# Side-chain replacements in an antibody Fv against bacterial single-stranded DNA-binding protein

## The starting interface

The starting design was an antibody Fv whose heavy chain (HC) and light chain (LC) lay across the strands of a bacterial single-stranded DNA-binding protein, reaching nearby loops and a helix.

Target: MSHNQFQFIGNLTRDAEVRHSDSGSSRAIFDLAVNRVWRNAAGEKQEQTDFFRIKSFSALAENAGKYLGKGSKVFVQGRVEPTKFEKEGRTEYGIDFIAEEIEYLDTKAPGGQ

Starting design: VH: QVQLQESGPGLVKPSETLSLTCTVSGFSIIYAFLHWVRQAPGKGLEWLGVISGSGIALYNTPFTSRLTISVDTSKNQFSLKLSSVTAADTAVYYCARRRLLAFDHWGQGTLVTVSS VL: EIVLTQSPDFQSVTPKEKVTITCRASQSIMGFLHWYQQKPDQSPKLLIKHASTLVSGIPSRFSGSGSGTDFTLTINSLEAEDAATYYCQQSAALPRTFGQGTKLEIK

Backbone model:
């Protein structure tokens, strides 16, 4: 059995961006700020904010675009997909975080209103 | 076909731990958000908490010191433990799946009575 | 936490009549309001999601409306089988909260 999963709890850094394909399917992109807190070997508190771009599709994307504005807090679960594309004659490798489910923890309306 | 089924003892003594399991069929819980909700006899519905398929749980504030929700993805099950119970914890306990922001499937519920 | 207040708590109704149940949120929940039906000794059943979207398999006599803080569930031509308790529920924030319920009985 194989396994492929990610999960993030974080806040949107800006309103979710929604795009529609020619076939009418929906895609949404949003960036999450995810805080990390730990103690180093000396016992000192360390903090870092990491930023992750989340992609979503279909009804999940439509809801994200309608309801998730800057500062909204969400719990995202999904899968990681490798990417490969050509840029300036070189093969570039990356990863996508594809949301399968989103739990809305504290919502802020898009557009500040 | 999606089904959720609660199981566990129907009678628990005061101060002991209430323990329930929800068995899920018709979908894999790996990407799911799974919830526990209870209903005291003749009363309304009270949300207890949520767990992710990976085992991260968030609890309603009054229960944070007594409630543990856990998941076993190999059995497609998730579980509830509520410690130090009193008569106030007598209720029908439901497990439920949230999808697209709403609870679209509920278990049948199981009555747990806390009594000497 | 977000408090949902339903009105009325109880209503005795005649078949074929129009019934309206309201739900008011203590703060804006945008469209994150869902309606459930619960019959005696049964689990809740989702009727309306996102304030106004009728769930597949639910009779078209049920409808929902509202946004922000004020929401309404309407049964346009009541059937005897609609005797039940109805709950609203918000999904805008944790903790998830429910209204206190509205019990409908048939005269």
């Amino acid at each position: 059995m194989s396994h492929n999963q990610f999960q993030f709890i974080g806040n949107l850094t800006r309103d979710a961006e929604v795009r529609h394909s020619d076939s009418g399917s929906s895609r949404a992109i949003f960036d999450l700020a995810v805080n990390r807190v730990w103690r180093n070997a000396a016992g000192e508190k360390q903090e870092q904010t990491d930023f992750f771009r989340i992609k979503s599709f279909s009804a999940l994307a439509e809801n994200a675009g309608k309801y998730l504005g800057k500062g909204s807090k969400v719990f995202v679960q999904g899968r990681v997909e490798p990417t490969k594309f050509e840029k300036e004659g070189r093969t570039e490798y990356g990863i996508d975080f594809i949301a399968e489910e989103i739990e809305y923890l504290d919502t802020k309306a898009p557009g500040g209103q | 076909q999606v089904q959720l089924q609660e199981s566990g003892p129907g009678l628990v003594k005061p101060s002991e731990t209430l323990s329930l399991t929800c068995t899920v069929s018709g979908f894999s819980i790996i990407y799911a958000f799974l919830h526990w909700v209870r209903q005291a006899p003749g009363k309304g519905l009270e949300w207890l908490g949520v767990i992710s398929g990976s085992g991260i749980a968030l609890y309603n504030t009054p229960f944070t010191s007594r409630l543990t929700i856990s998941v076993d993805t190999s059995k497609n099950q998730f579980s509830l433990k509520l410690s130090s119970v009193t008569a106030a914890d007598t209720a029908v306990y439901y497990c439920a799946r949230r999808r697209l922001l709403a609870f679209d499937h509920w278990g049948q519920g199981t009555l747990v009575t806390v009594s000497s | 936490e977000i408090v949902l207040t339903q009105s009325p708590d109880f209503q005795s109704v005649t078949p074929k009549e129009k019934v309206t149940i309201t739900c008011r949120a203590s703060q804006s929940i945008m469209g994150f309001l869902h309606w459930y039906q619960q019959k005696p000794d049964q689990s809740p059943k989702l009727l309306i999601k996102h304030a106004s979207t009728l769930v597949s398999g639910i009779p078209s006599r049920f409808s929902g409306s509202g946004s922000g803080t004020d929401f309404t569930l309407t049964i346009n031509s009541l059937e005897a089988e609609d005797a039940a308790t109805y709950y609203c529920q918000q999904s805008a924030a944790l903790p998830r909260t429910f209204g206190q319920g509205t019990k409908l009985e048939i005269k």

Numbering is sequential along each chain. CDR-H1 and CDR-H2 covered the region around target Gln7, Phe75 and Gln77, while arginines from CDR-H3 and CDR-L3 paired with target Glu101 and Glu103. The LC also followed the target from Tyr104 to Ala109.

All structures and effects on binding were computed, not measured. Each step was compared with the baseline, the highest-ranking design accepted up to that point.

## The rim and the central strands

Step 1 made HC Y31F in CDR-H1, where the tyrosine rested against target Gln5, Gly78 and Glu100 and hydrogen-bonded to the Asn4 backbone. The variant ranked level with the baseline and was not kept. Phenylalanine preserved the packing and a backbone bond to target Gln77 but lost the Asn4 bond, suggesting that the hydroxyl added little.

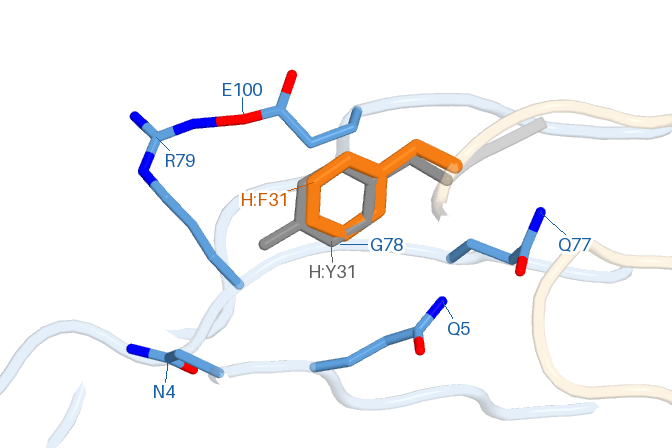
HC Y31F near target Asn4, Gln5 and Glu100, with the old side chain gray, the new one orange and target residues blue. In every panel, a dashed line is a polar contact in that particular model; only those that persist from model to model count as bonds in the text.

In step 2, LC A93M lengthened a CDR-L3 alanine that only grazed target Leu105. The replacement was predicted to be tolerated, leaving the baseline unchanged. Methionine reached target Asp106, while HC Ile56 lost contact with target Gln7. A nonpolar contact with an acidic residue probably offered little.

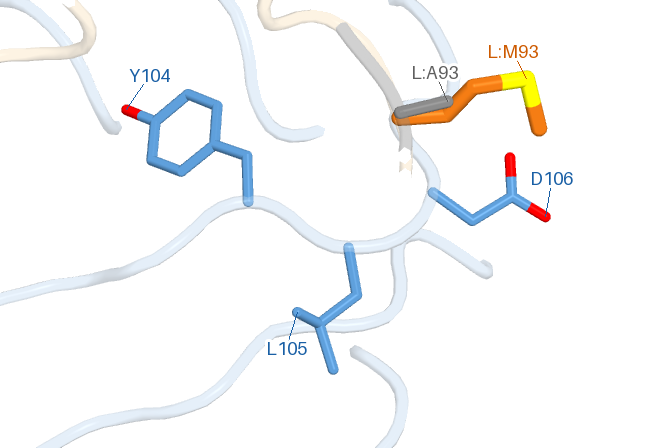
LC A93M beside target Tyr104, Leu105 and Asp106.

Step 3 introduced HC F33L in CDR-H1, whose ring lay against target Phe75, Gln77, Glu101, Ile102 and Glu103. It scored far below the baseline. The complex could not be modelled reliably, so new contacts were unknown, but leucine may have lacked the broad, flat face needed to cover these strands.

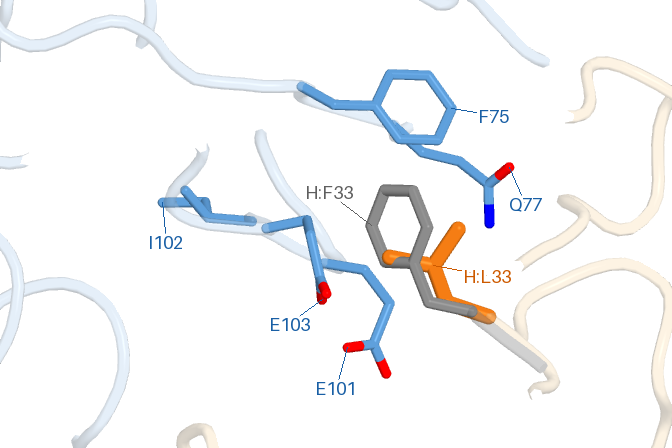
HC F33L with target Phe75, Gln77 and Glu103.

HC R98M, in step 4, replaced a CDR-H3 arginine that formed salt bridges with target Glu101 and Glu103 and hydrogen-bonded to the Ile102 backbone. The rank hardly moved, and arginine stayed. Methionine merely brushed the glutamates, but HC Arg99, HC Leu101 and LC Met30 gained packing against target Glu101, Glu103 and Tyr67, respectively, which may have compensated.

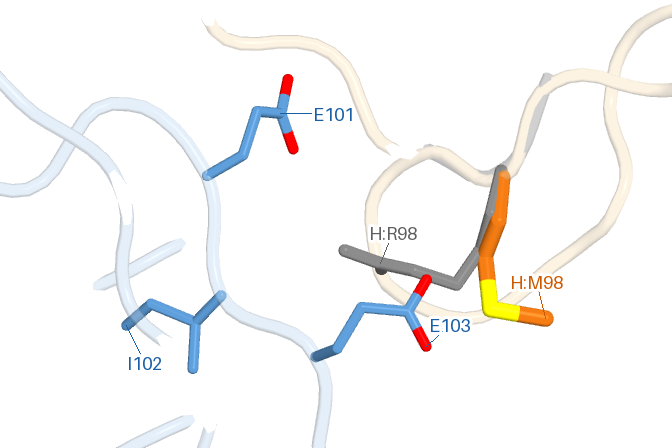
HC R98M facing target Glu101, Ile102 and Glu103.

## The CDR-H2 footprint and the acidic patch

Step 5 tested HC L58V in CDR-H2, where leucine touched target Leu105. The variant ranked much lower than the baseline. No dependable binding geometry emerged; valine, shorter and branched closer to the backbone, plausibly could not reach this hydrophobic partner.

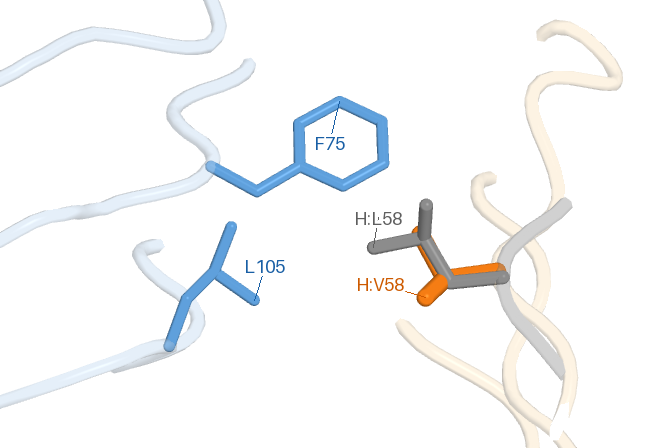
HC L58V near target Phe75 and Leu105.

Step 6 made HC G53P at a CDR-H2 glycine whose backbone hydrogen-bonded to target Gln77. This was predicted to be severely damaging, and the placement of the Fv became uncertain. Proline lacks an amide hydrogen and restricts backbone angles, either of which could have disrupted the loop's fit.

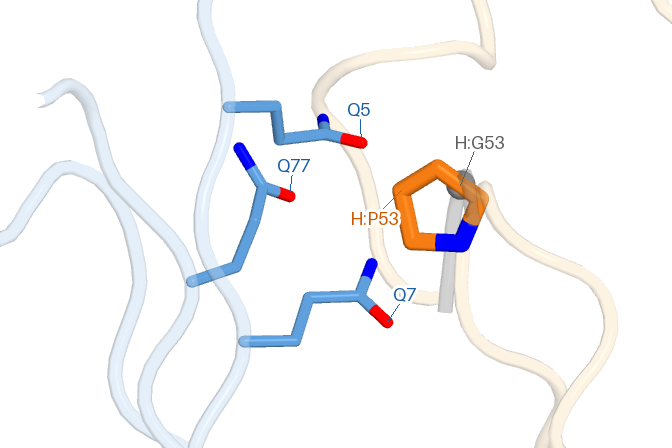
HC G53P with target Gln5, Gln7 and Gln77.

In step 7, HC R99H replaced a CDR-H3 arginine salt-bridged to target Glu101. It scored on a par with the baseline and was set aside. Histidine hydrogen-bonded to that glutamate, although HC Arg98 lost its bridge to it. HC Tyr31 gained contact with target Arg79, and LC His50 with target Tyr67, so gains and losses may have balanced.

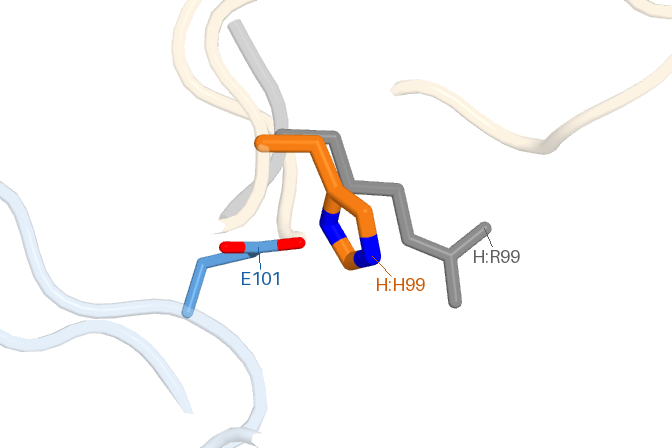
HC R99H opposite target Glu101.

HC S54G, in step 8, removed a CDR-H2 side chain that hydrogen-bonded to target Gln7. The variant scored far above the baseline and took its place. The glycine backbone bonded to both target Gln7 and Gln77, and HC Leu101 gained contact with target Tyr67. Glycine's conformational freedom probably let the loop turn its backbone toward both glutamines.

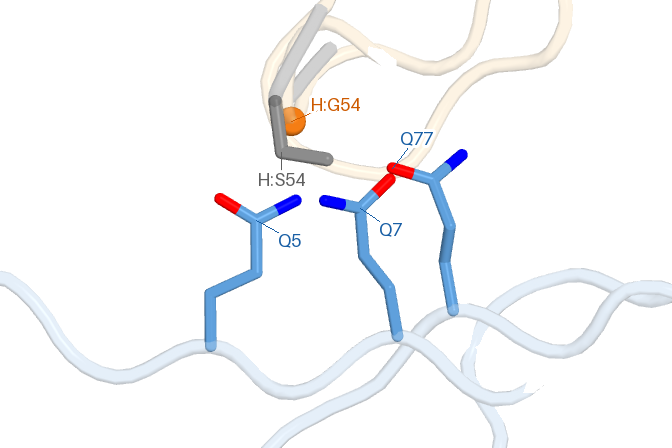
HC S54G beside target Gln5, Gln7 and Gln77.

## Nonpolar contacts along the strands

Step 9 introduced HC I56A, shortening a CDR-H2 isoleucine that leaned on target Gln7 and Phe75. It ranked far lower than the baseline. Alanine kept only the Phe75 contact, HC Ser52 and Gly54 lost interactions with target Gln77, and HC Leu101 left target Tyr67. Although HC Leu58 gained contacts with target Ile9 and Phe75, the loop apparently needed bulk at this position to stay seated.

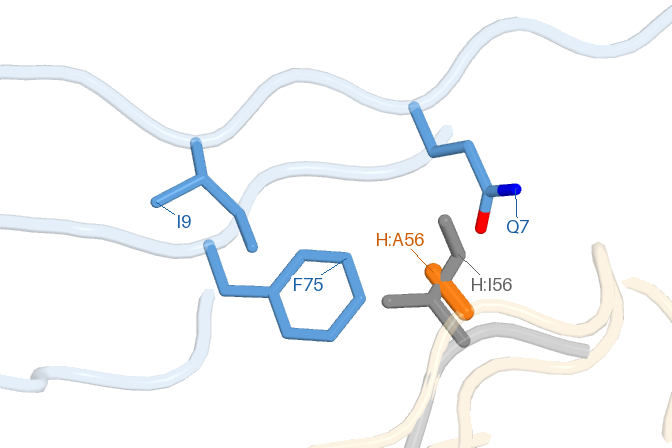
HC I56A with target Gln7, Ile9 and Phe75.

Step 10 made LC L94I in CDR-L3, where leucine met target Leu105 through packing and a hydrogen bond between backbones. The replacement was predicted to be neutral and was not adopted. Both interactions persisted, presumably because the isomer offered similar nonpolar bulk on the same backbone.

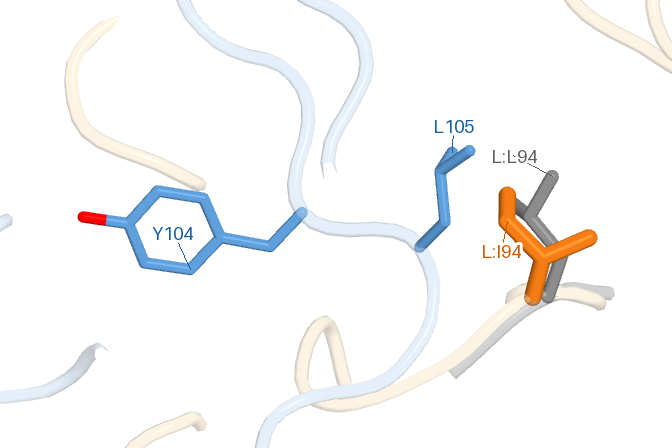
LC L94I alongside target Tyr104 and Leu105.

In step 11, HC F33N put a small amide in place of the ring spanning target Phe75, Gln77 and Glu101 to Glu103. The design scored far below the baseline. Asparagine hydrogen-bonded to target Gln77 and Glu103, but HC Gly53 and Gly54 lost their bonds to Gln77, and HC Leu101 its contact with target Tyr67. Polar bonds seemed a poor substitute for broad aromatic packing.

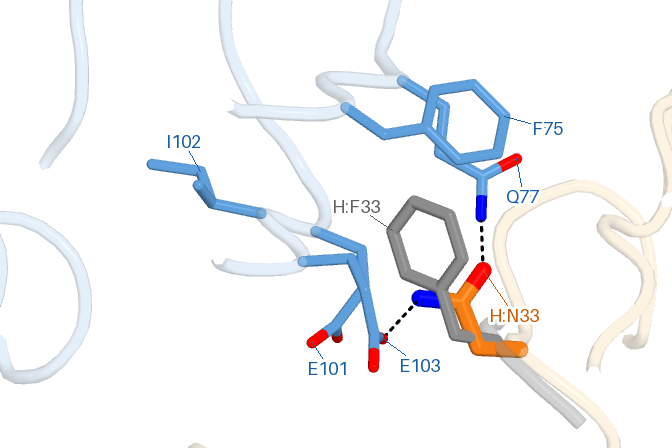
HC F33N among target Phe75, Gln77 and Glu103.

HC L101N, in step 12, altered a CDR-H3 leucine in contact with target Tyr67 and Tyr104. It ranked higher and joined HC S54G in the baseline. Asparagine retained only the Tyr104 contact, while neighbouring HC Leu100 newly reached target Leu60 and Asn63. The benefit may have been indirect, with the loop settling better against the helix.

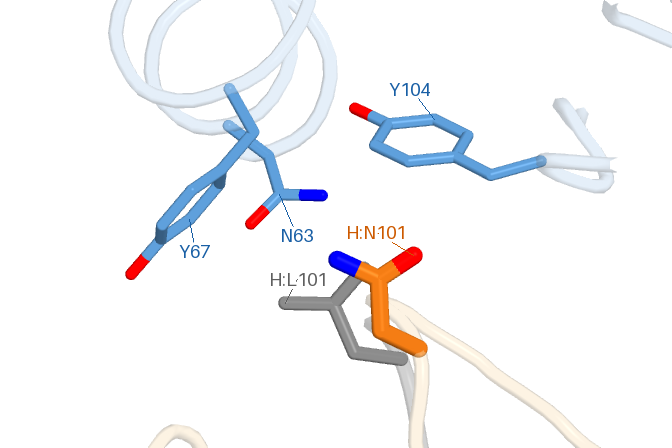
HC L101N near target Asn63, Tyr67 and Tyr104.

Step 13 tested HC L58D, placing a charge where leucine touched target Leu105. The replacement was predicted to be highly damaging. Aspartate found no lasting partner, and HC Gly54 lost its bond to target Gln7. Together with the valine result, this suggested a need for both reach and nonpolar character.

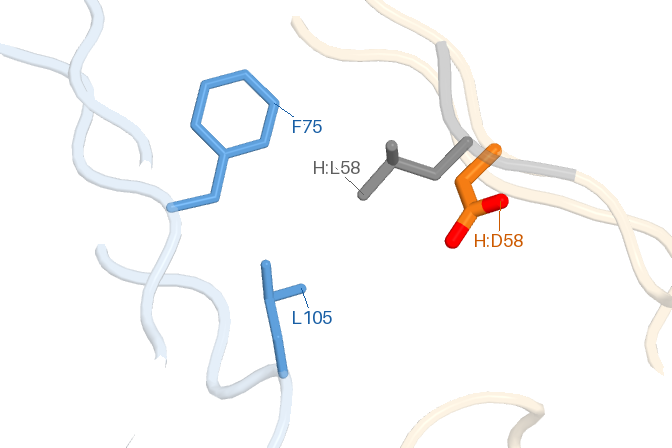
HC L58D with target Phe75 and Leu105.

In step 14, HC F33I substituted a branched aliphatic chain for the ring covering target Phe75, Gln77 and Glu101 to Glu103. The variant ranked far lower and yielded no trustworthy model of the complex. As with leucine, hydrophobicity alone appeared insufficient without the ring's size and shape.

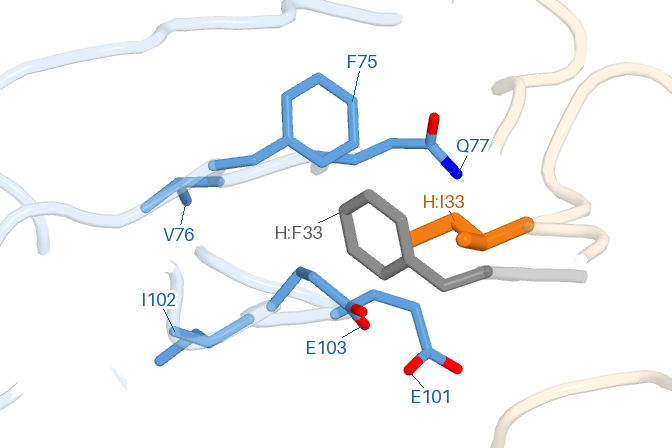
HC F33I beside target Phe75, Gln77, Glu101 and Glu103.

## The helix and the adjoining sheet

Step 15 made LC F32L in CDR-L1, where phenylalanine contacted target Tyr67, Tyr104 and Thr107. It scored above the baseline and was carried forward. Leucine kept the same partners, HC Arg98 gained a salt bridge to target Glu101, and LC Met30 exchanged target Thr107 for Tyr67, while HC Leu100 lost target Asn63. A smaller side chain may have eased the fit, though the contacts did not clearly explain the gain.

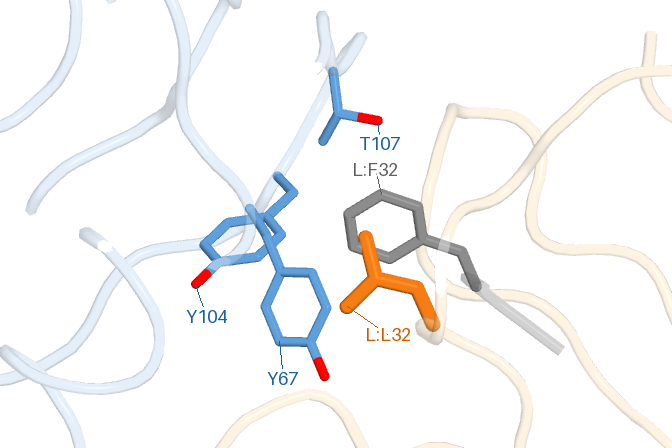
LC F32L with target Tyr67, Tyr104 and Thr107.

HC A32Q, in step 16, enlarged a CDR-H1 alanine whose backbone bonded to target Gln77. It ranked about equal to the baseline, which kept alanine. Glutamine maintained that bond and added none, consistent with a position acting through its main chain.

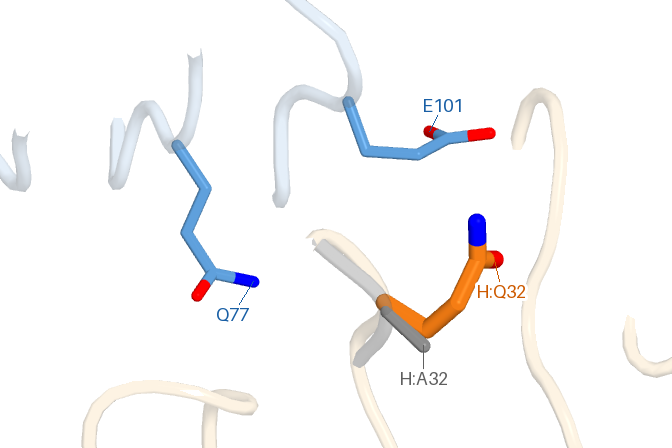
HC A32Q near target Gln77 and Glu101.

Step 17 introduced LC H50N in CDR-L2, where histidine now rested against target Tyr67. The replacement was predicted to be tolerated but was not retained. Asparagine held the same contact, so a ring seemed unnecessary. LC Met30 regained target Thr107, whereas HC Arg98 lost its bridge to target Glu101 and HC Leu100 its contact with target Leu60.

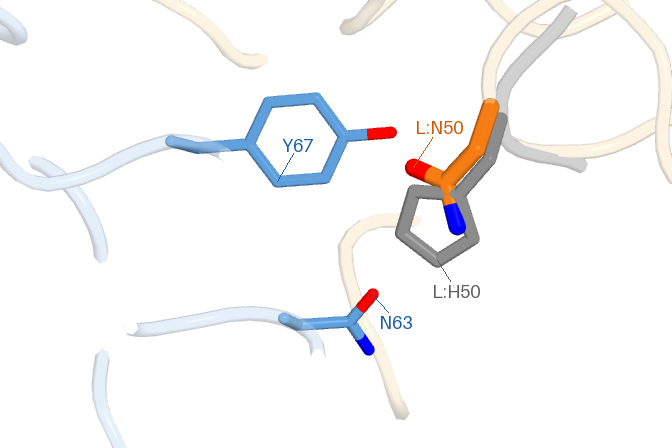
LC H50N facing target Asn63 and Tyr67.

In step 18, HC I56M replaced the CDR-H2 isoleucine, which by then touched only target Phe75. The variant scored level with the baseline, and isoleucine remained. Methionine contacted both target Phe75 and Ile9, probably supplying the nonpolar bulk that alanine had lacked.

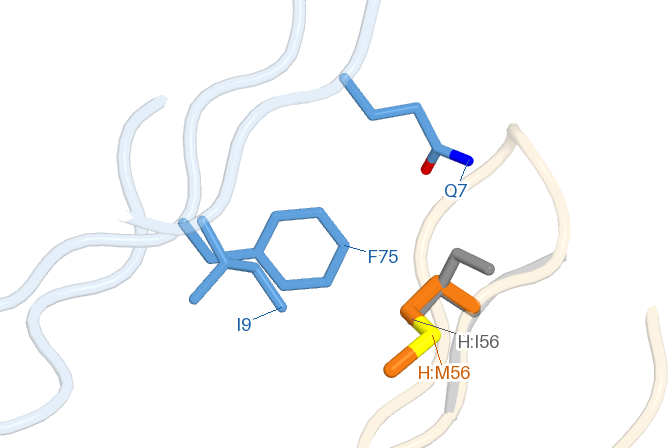
HC I56M beside target Gln7, Ile9 and Phe75.

## What the target asks of a binder

The best design was HC S54G + HC L101N + LC F32L, which ranked far higher than the start and had a confidently predicted interface.

Final design: VH: QVQLQESGPGLVKPSETLSLTCTVSGFSIIYAFLHWVRQAPGKGLEWLGVISGGGIALYNTPFTSRLTISVDTSKNQFSLKLSSVTAADTAVYYCARRRLNAFDHWGQGTLVTVSS VL: EIVLTQSPDFQSVTPKEKVTITCRASQSIMGLLHWYQQKPDQSPKLLIKHASTLVSGIPSRFSGSGSGTDFTLTINSLEAEDAATYYCQQSAALPRTFGQGTKLEIK

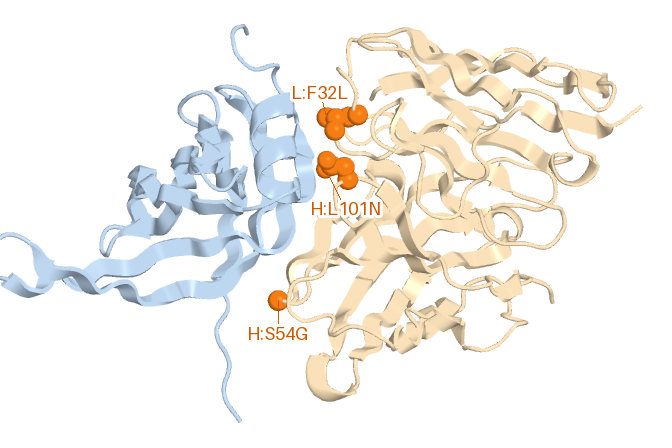
The whole final complex, with the target pale blue, the binder pale orange and side chains differing from the start as orange spheres.

The predictions favored an interface carried by CDR-H1 and CDR-H2 on the target's strands. They called for an aromatic ring at HC 33 over target Phe75 and Gln77, a sizeable nonpolar residue such as isoleucine or methionine at HC 56, and leucine at HC 58 against target Leu105. Glycines at HC 53 and 54 were preferred, offering backbone hydrogen bonds to target Gln77 and, from HC 54, to Gln7. Near target Tyr67 and Tyr104, the predictions favored asparagine over leucine at HC 101 and leucine over phenylalanine at LC 32.

There was latitude at HC 31 and 32 and at LC 50, 93 and 94. Either CDR-H3 arginine facing the target's acidic patch could also be replaced singly at little predicted cost. The bonds from HC His35 and LC Arg96 to target Glu103 were present in both the starting and final designs, but their importance went untested.

The predictions weighed most heavily against aliphatic or small polar residues at HC 33, proline at HC 53, truncation of HC 56, and a shorter or acidic side chain at HC 58.